Ranking nanobody variants against a bacterial YodC family protein

An arginine stands out at this site on the target, a bacterial YodC family protein. It offers a positive charge, hydrogen bond donors and a flat face to lean on, in a patch of strands and a short loop. The binder was a 126-residue nanobody, and each variant was compared with the best design so far, called the reference. All structures and binding effects were computed with a model, and none was measured.

Target sequence: MYTRENQFNVGDIVRLKSGGPDMTVQSVEKSSTGLAIDAPREFNGYYICQWFAGKKLEKGRFPEESLESVNK

Starting nanobody: QVQLVESGGGLVQPGGSLRLSCVASGFTDSIDIVSETGWFRQAPGKEREGLSRIDNRGDGTTSYSDSVKGRFTISRDNAKNTVYLQMNSLKPEDTAVYYCARFEFDPSTEKYYDYWGQGTQVTVSS

This is the structural model for those sequences.
């Protein structure tokens, strides 16, 4: 079983490498690593990010590879 | 009130097939909550074993135990809030009570929640 380390943390500001708005990392997604009832959950390569589209709060699920840090 | 209800069990001869259904109700879907559905079974005198899991969203990543790989297929129909287990090439050793379970993990609180159906009996006998 291989553990993957998340590059970004909750609260980090990121954006898609292709462009678009700055987004806040809301959560680091974890999934079960096995079939046992109590299987550990580990980072699965995805983040839930938030941003505003006008007045509307949007959320999305993004693979780590699509994201880059935004310098503040 | 959240609920999982299994159906589709019964008596079948060796080599036969059954399709189990797991209908979920009362769950609030949220992009924030990671959820998975799994199938488990427990034969008399044995520990409950995990058979298969499917992610409830995205592309539906699946996994299988070696004991059922190639014979059982997990799938889902999100419009019906239903997860299926297609069981082919059944053997007497597949006789057990089959359970579906839904696992929810909330990364913001780091809390894990599991929900279980009451089970459905599958008997494979000549």
């Amino acid at each position: 079983m291989y553990t993957r380390e998340n590059q970004f943390n909750v609260g980090d500001i990121v954006r898609l490498k292709s462009g678009g708005p700055d987004m806040t990392v809301q959560s680091v997604e974890k999934s079960s690593t096995g079939l046992a009832i109590d299987a550990p959950r580990e980072f699965n390569g995805y983040y839930i990010c938030q941003w505003f589209a006008g007045k509307k709060l949007e959320k999305g699920r993004f693979p780590e590879e699509s994201l880059e840090s935004v310098n503040k | 009130q959240v609920q999982l209800v299994e159906s589709g069990g019964g008596l079948v001869q060796p080599g036969g097939s059954l399709r189990l259904s797991c209908v979920a109700s009362g769950f609030t879907d949220s992009i924030d909550i990671v959820s998975e559905t799994g199938w488990f079974r427990q034969a008399p005198g044995k520990e409950r074993e995990g058979l298969s899991r499917i992610d409830n969203r995205g592309d539906g990543t699946t996994s299988y135990s070696d004991s059922v790989k190639g014979r059982f297929t997990i799938s889902r129909d999100n419009a019906k809030n239903t997860v299926y287990l297609q069981m082919n090439s059944l053997k007497p050793e597949d006789t057990a009570v089959y359970y579906c379970a839904r696992f929810e993990f909330d990364p913001s609180t780091e809390k894990y929640y599991d929900y279980w159906g009451q089970g459905t009996q599958v008997t494979v006998s000549s």

In the starting model, CDR1 placed I31 against target I48, K59, G60 and R61, D32 against target K59, V34 against target E29, and E36 against target S32 and the arginine, R41. From CDR2, R53 bonded to the target stretch from S32 to A36, and R57 paired with target E29. From CDR3, P107 rested on target S27 and Y112 on target R41. Framework residues F40 and W116 covered target I37.

Round 1 changed F to Y at position 105 in CDR3, and predicted binding remained comparable. The phenylalanine had only grazed target R41, and the tyrosine found no lasting partner for its added hydroxyl. The start remained the reference.

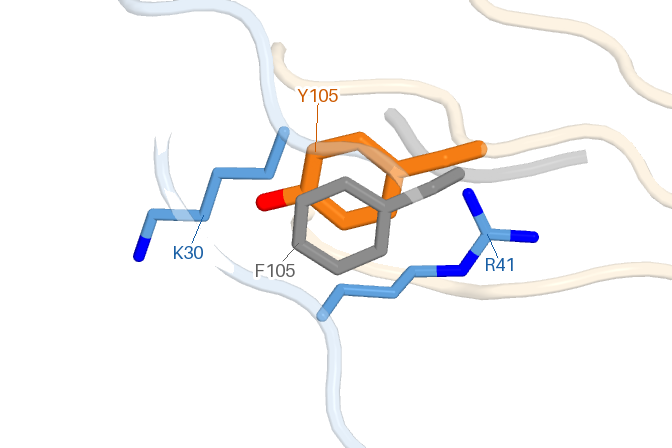
F to Y at position 105 near target K30 and R41, with the old side chain gray, the new one orange and target residues blue. Here and below, any dashes link polar atoms that lie close in one sampled model; a bond that most other predictions lack is treated as absent in the text.

Round 2 tried F to Q at position 105, which per the model probably did not alter affinity. The glutamine made no stable contact either, suggesting that the ring contributed little in this background. It was not kept.

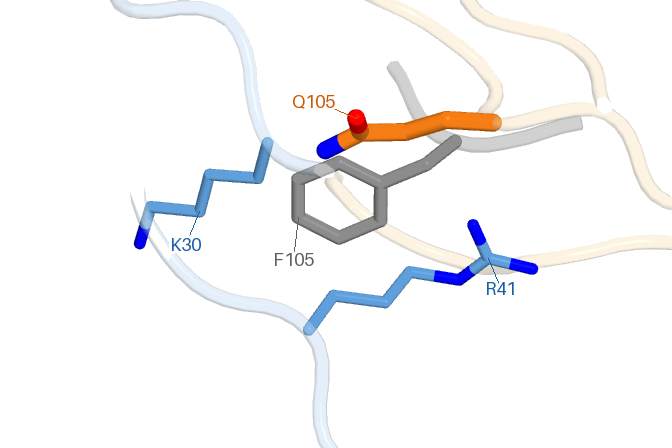
F to Q at position 105, with target K30 and R41.

Round 3 changed E to V at position 36 in CDR1, and predicted engagement fell below the reference. The glutamate had formed a salt bridge with target R41 and hydrogen bonds to the side chain and backbone of target S32. A valine side chain can do neither, which is a plausible cause, but the model could not place this variant reliably.

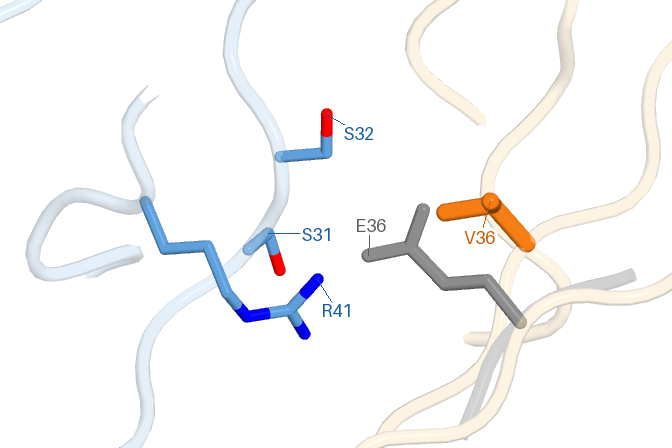
E to V at position 36, with target S31, S32 and R41.

Once round 4 introduced R to K at position 57 in CDR2, the modelled interaction stayed about as strong, and the reference stood. The arginine had bridged to target E29 while lying against the similarly charged target R61, and the lysine held on to neither. Losing an attraction and a repulsion together may have evened out.

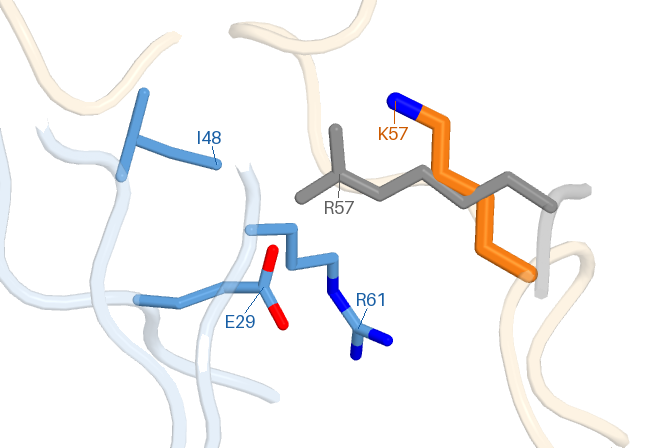
R to K at position 57, with target E29, I48 and R61.

Round 5 changed Y to Q at position 112 in CDR3, and predicted binding improved greatly. The tyrosine had leaned on target R41, whereas the glutamine hydrogen bonded to it and to the backbone of target I37. Elsewhere, binder F103 settled onto target I37 and binder E110 paired with target K30, while binder R53 let go of target G34 and L35. A slim amide seems to suit this polar spot better than a bulky ring. This became the reference.

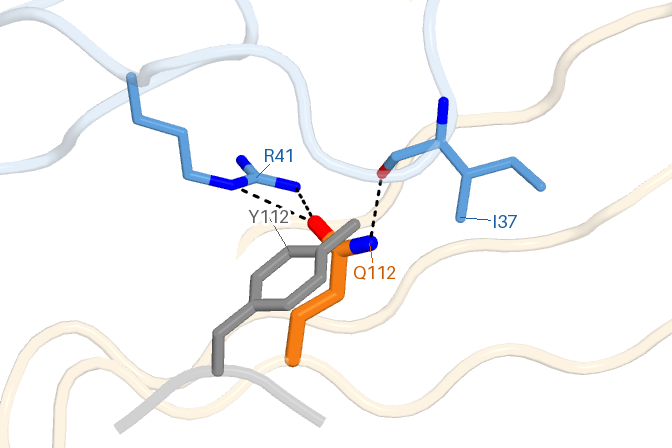
Y to Q at position 112, with target I37 and R41.

Round 6 combined D to S at position 32 in CDR1 with G to Y at position 58 in CDR2, and the model suggested little change in affinity. The serine gave up a hydrogen bond to target Q26 and a salt bridge with target K59. The tyrosine lay against target R61, and binder R57 lost its bridge to target E29. New packing may have offset the lost polar contacts, but neither mutation was kept.

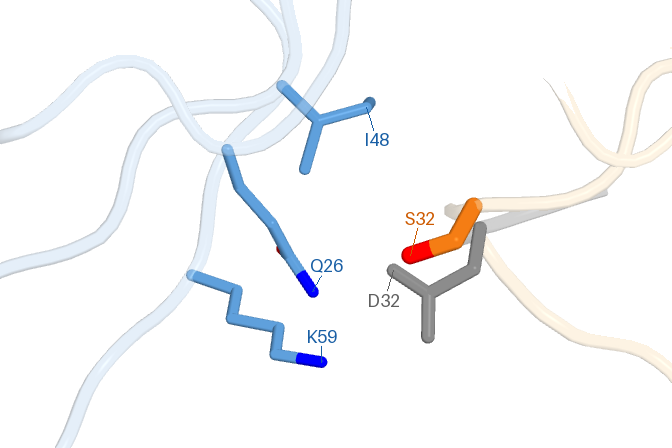
D to S at position 32, with target Q26, I48 and K59.

Round 7 changed P to T at position 107 in CDR3, leaving predicted engagement comparable and the reference unchanged. Where the proline had rested on target S27, the threonine hydrogen bonded to it and touched target E29. Binder E36 lost its bond to the side chain of target S32, perhaps cancelling the gain.

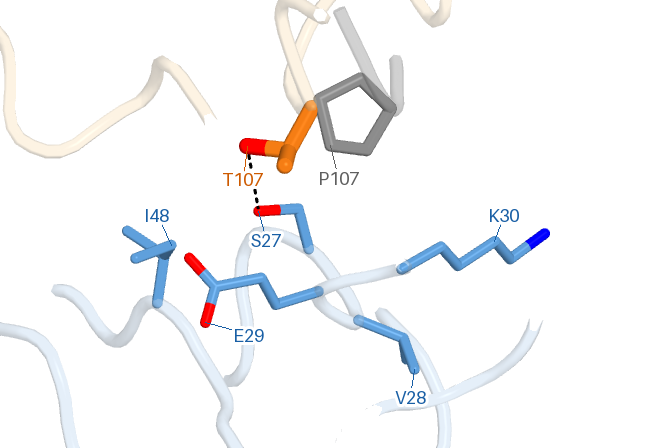
P to T at position 107, with target S27, V28, E29 and K30.

Once round 8 introduced S to R at position 108 in CDR3, the modelled interaction strengthened. The serine had no regular partner, the arginine sat near the equally positive target K59, and binder D32 lost its bond to target Q26. These contacts do not explain the gain. The new reference carried both Q112 and R108.

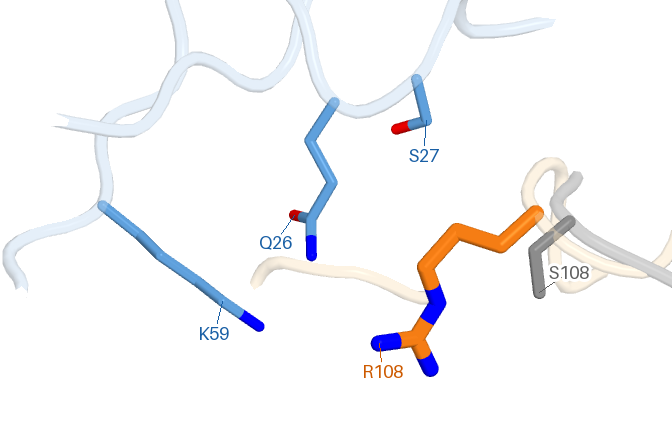
S to R at position 108, with target Q26, S27 and K59.

Round 9 paired R to E at position 57 with P to Y at position 107, and predicted binding deteriorated sharply. Position 57 lost its bridge to target E29, which a glutamate would tend to repel. The tyrosine spread over target S27 and E29 and bonded to the backbone of target K30, while binder I31 lost touch with target R61 and binder F103 with target I37. Either the charge reversal or the added bulk could have been responsible.

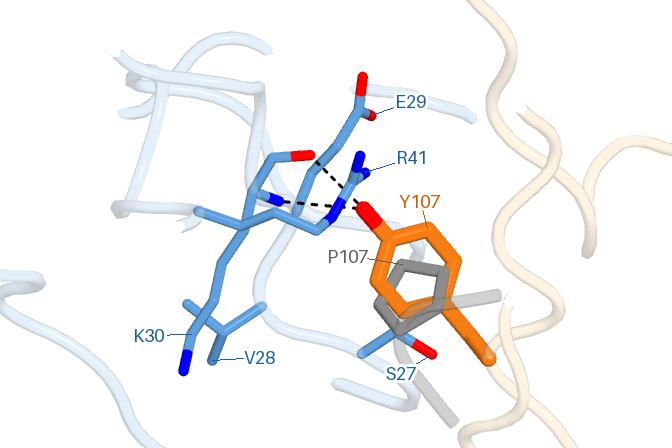
P to Y at position 107, with target S27, E29, K30 and R41.

Round 10 combined F to G at position 105 with Q to R at position 112, which per the model probably lowered affinity a great deal. In this reference F105 lay against target R41, which the glycine hardly reached. R112 touched that arginine but lost the glutamine's hydrogen bonds, and the contacts of binder F103 and E110 disappeared too. The two mutations' shares could not be separated.

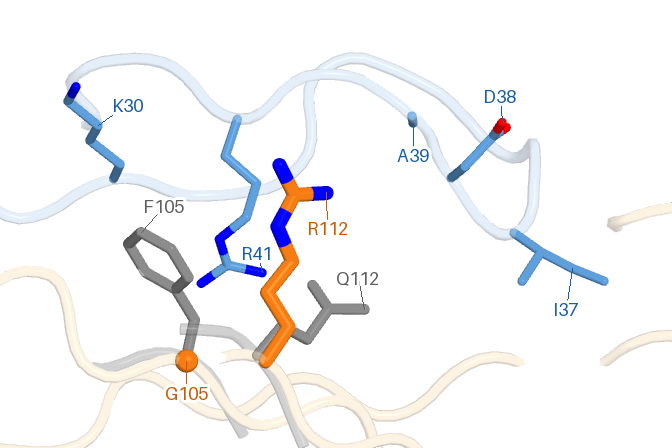
Q to R at position 112 and F to G at position 105, with target K30, I37 and R41.

Round 11 made E to L at position 36 and F to E at position 105, and predicted engagement dropped far below the reference. The leucine touched target S32 but lost the polar bonds to it and to target R41, and binder Q112 lost its bond to target I37. E105 formed its own salt bridge with target R41, so an acid placed there apparently could not make up for the losses.

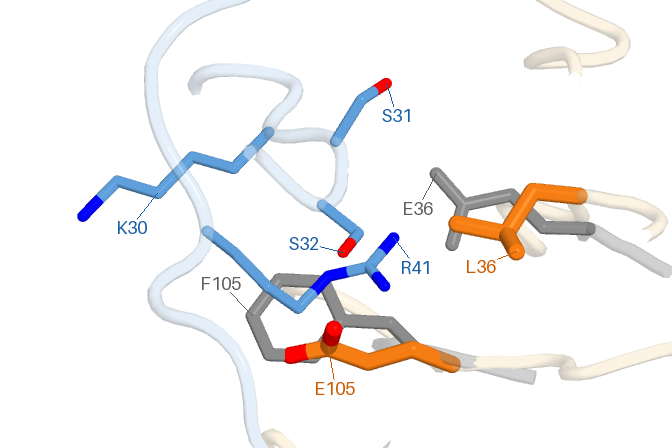
E to L at position 36 and F to E at position 105, with target K30, S32 and R41.

Once round 12 introduced R to H at position 108, the modelled interaction weakened. The shorter, mostly neutral histidine only brushed target Q26 and removed the like-charge pairing with target K59. As before, the contacts leave the preference for arginine unexplained.

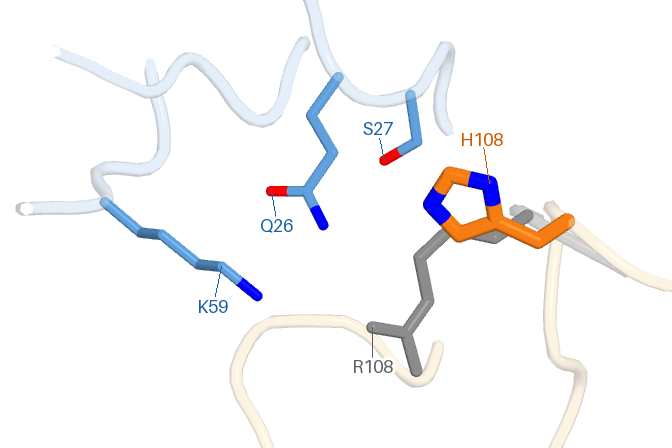
R to H at position 108, with target Q26, S27 and K59.

Round 13 changed I to Y at position 31 in CDR1, and predicted binding deteriorated severely. The tyrosine kept the isoleucine's contacts with target I48, G60 and R61 but lost target K59. A compact aliphatic side chain probably fits this strand surface more closely than a long ring with a polar tip.

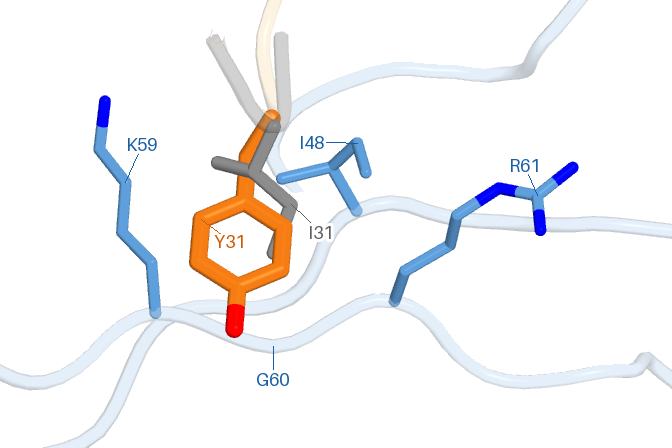
I to Y at position 31, with target I48, K59, G60 and R61.

Round 14 tried E to R at position 36, and the model pointed to much lower affinity. The arginine hydrogen bonded to target S32 and the backbone of target A36 and I37, and binder R53 rearranged its bonds. However, the salt bridge with target R41 gave way to neighbouring positive charges, which likely outweighed the new bonds.

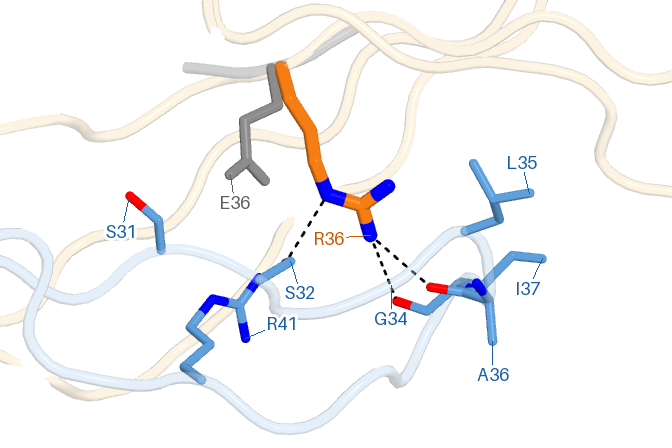
E to R at position 36, with target S32, A36, I37 and R41.

Round 15 combined F to Q at position 105 with P to Q at position 107, and predicted engagement was reduced. Q105 added a hydrogen bond to target R41, and Q107 traded target S27 for E29 and the K30 backbone. Meanwhile binder Q112 lost its bonds to target I37 and R41, and binder E36 its bond to the target S32 side chain. The new contacts may have displaced more useful ones.

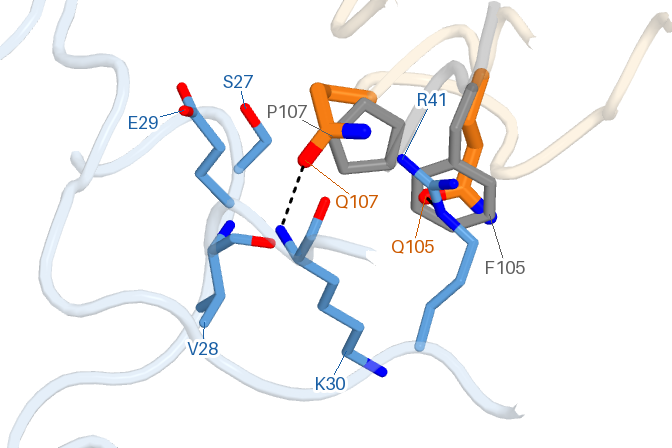
P to Q at position 107 and F to Q at position 105, with target S27, E29, K30 and R41.

Once round 16 introduced V to T at position 34 in CDR1, the modelled interaction weakened. Both side chains sat against target E29, so the contacts show no cause. Threonine replaces a methyl with a hydroxyl, which may be costly to bury without a bonding partner.

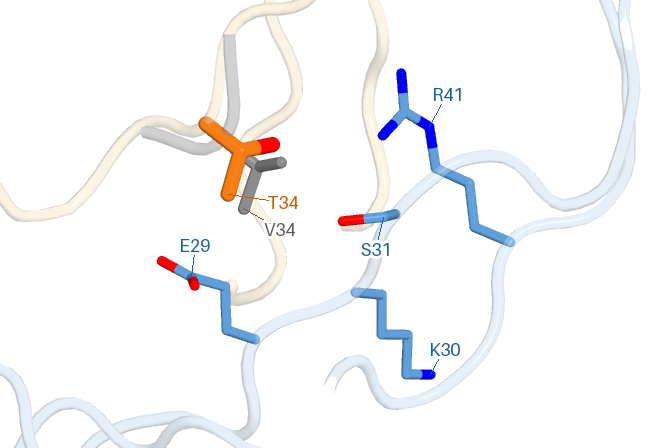
V to T at position 34, with target E29, K30, S31 and R41.

Round 17 changed Q back to Y at position 112, and predicted binding deteriorated greatly. The tyrosine still bonded to the backbone of target I37 but merely leaned on target R41, and binder F103 came away from target I37. This mirrored round 5, suggesting that the bond to the arginine and the seating of F103 both mattered.

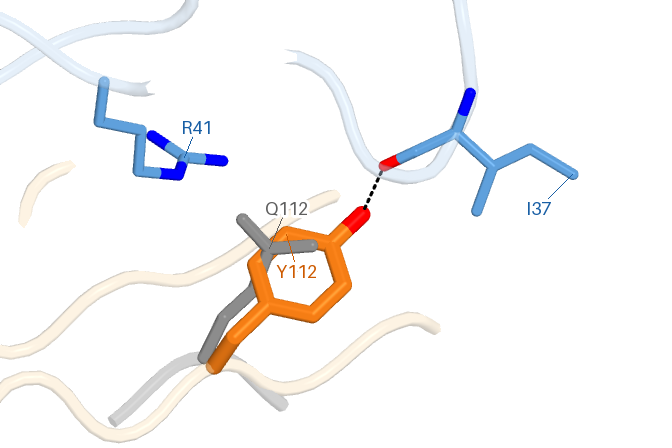
Q to Y at position 112, with target I37 and R41.

Round 18 paired G to D at position 58 with P to T at position 107, which per the model probably boosted affinity. The aspartate formed a salt bridge with target R61, where the glycine had no stable contact. The threonine again bonded to target S27 and touched target E29, and binder D32 regained target Q26. Threonine alone had been neutral on an earlier reference, which hints at the aspartate, but that mutation was never tested alone. Both were kept.

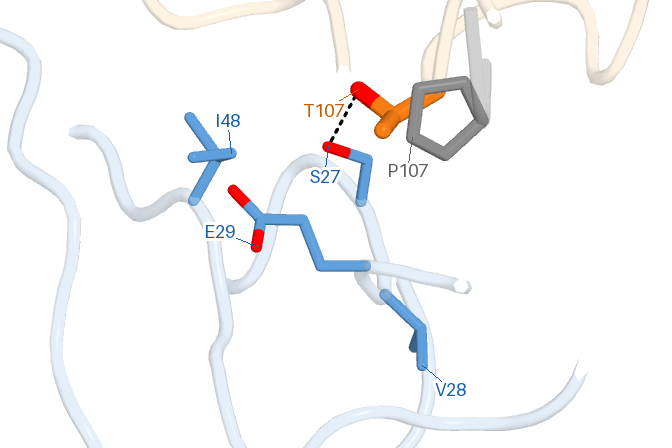
P to T at position 107, with target S27, V28, E29 and I48.

That variant was the best overall, with a confidently modelled interface and far better predicted binding than the start. It differed from the start by D58, T107, R108 and Q112.

Final nanobody: QVQLVESGGGLVQPGGSLRLSCVASGFTDSIDIVSETGWFRQAPGKEREGLSRIDNRDDGTTSYSDSVKGRFTISRDNAKNTVYLQMNSLKPEDTAVYYCARFEFDTRTEKQYDYWGQGTQVTVSS

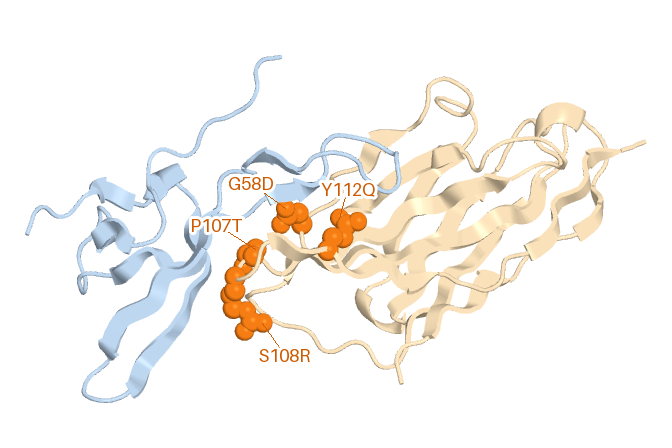
The final complex, with the target pale blue, the binder pale orange and side chains that differ from the start as orange spheres.

The predictions favored a binder that met target R41 with an acid at position 36 and a glutamine at 112, each also bonding to target backbone. They favored compact hydrophobic side chains at 31 and 34, over target I48 and E29, and arginine at 108 for reasons that stayed unclear. An acid at 58 facing target R61 was favored together with threonine at 107 facing target S27. Binder F40, F103 and W116 surrounded target I37 with aromatic rings, although they were never varied.

Binder position 105 tolerated tyrosine or glutamine, and 57 tolerated lysine, at least in the starting background. The predictions argued against a hydrophobic or positive residue at 36, tyrosine at 31 or 112, threonine at 34, and combinations that added new contacts while disturbing the hydrogen bonds around target R41.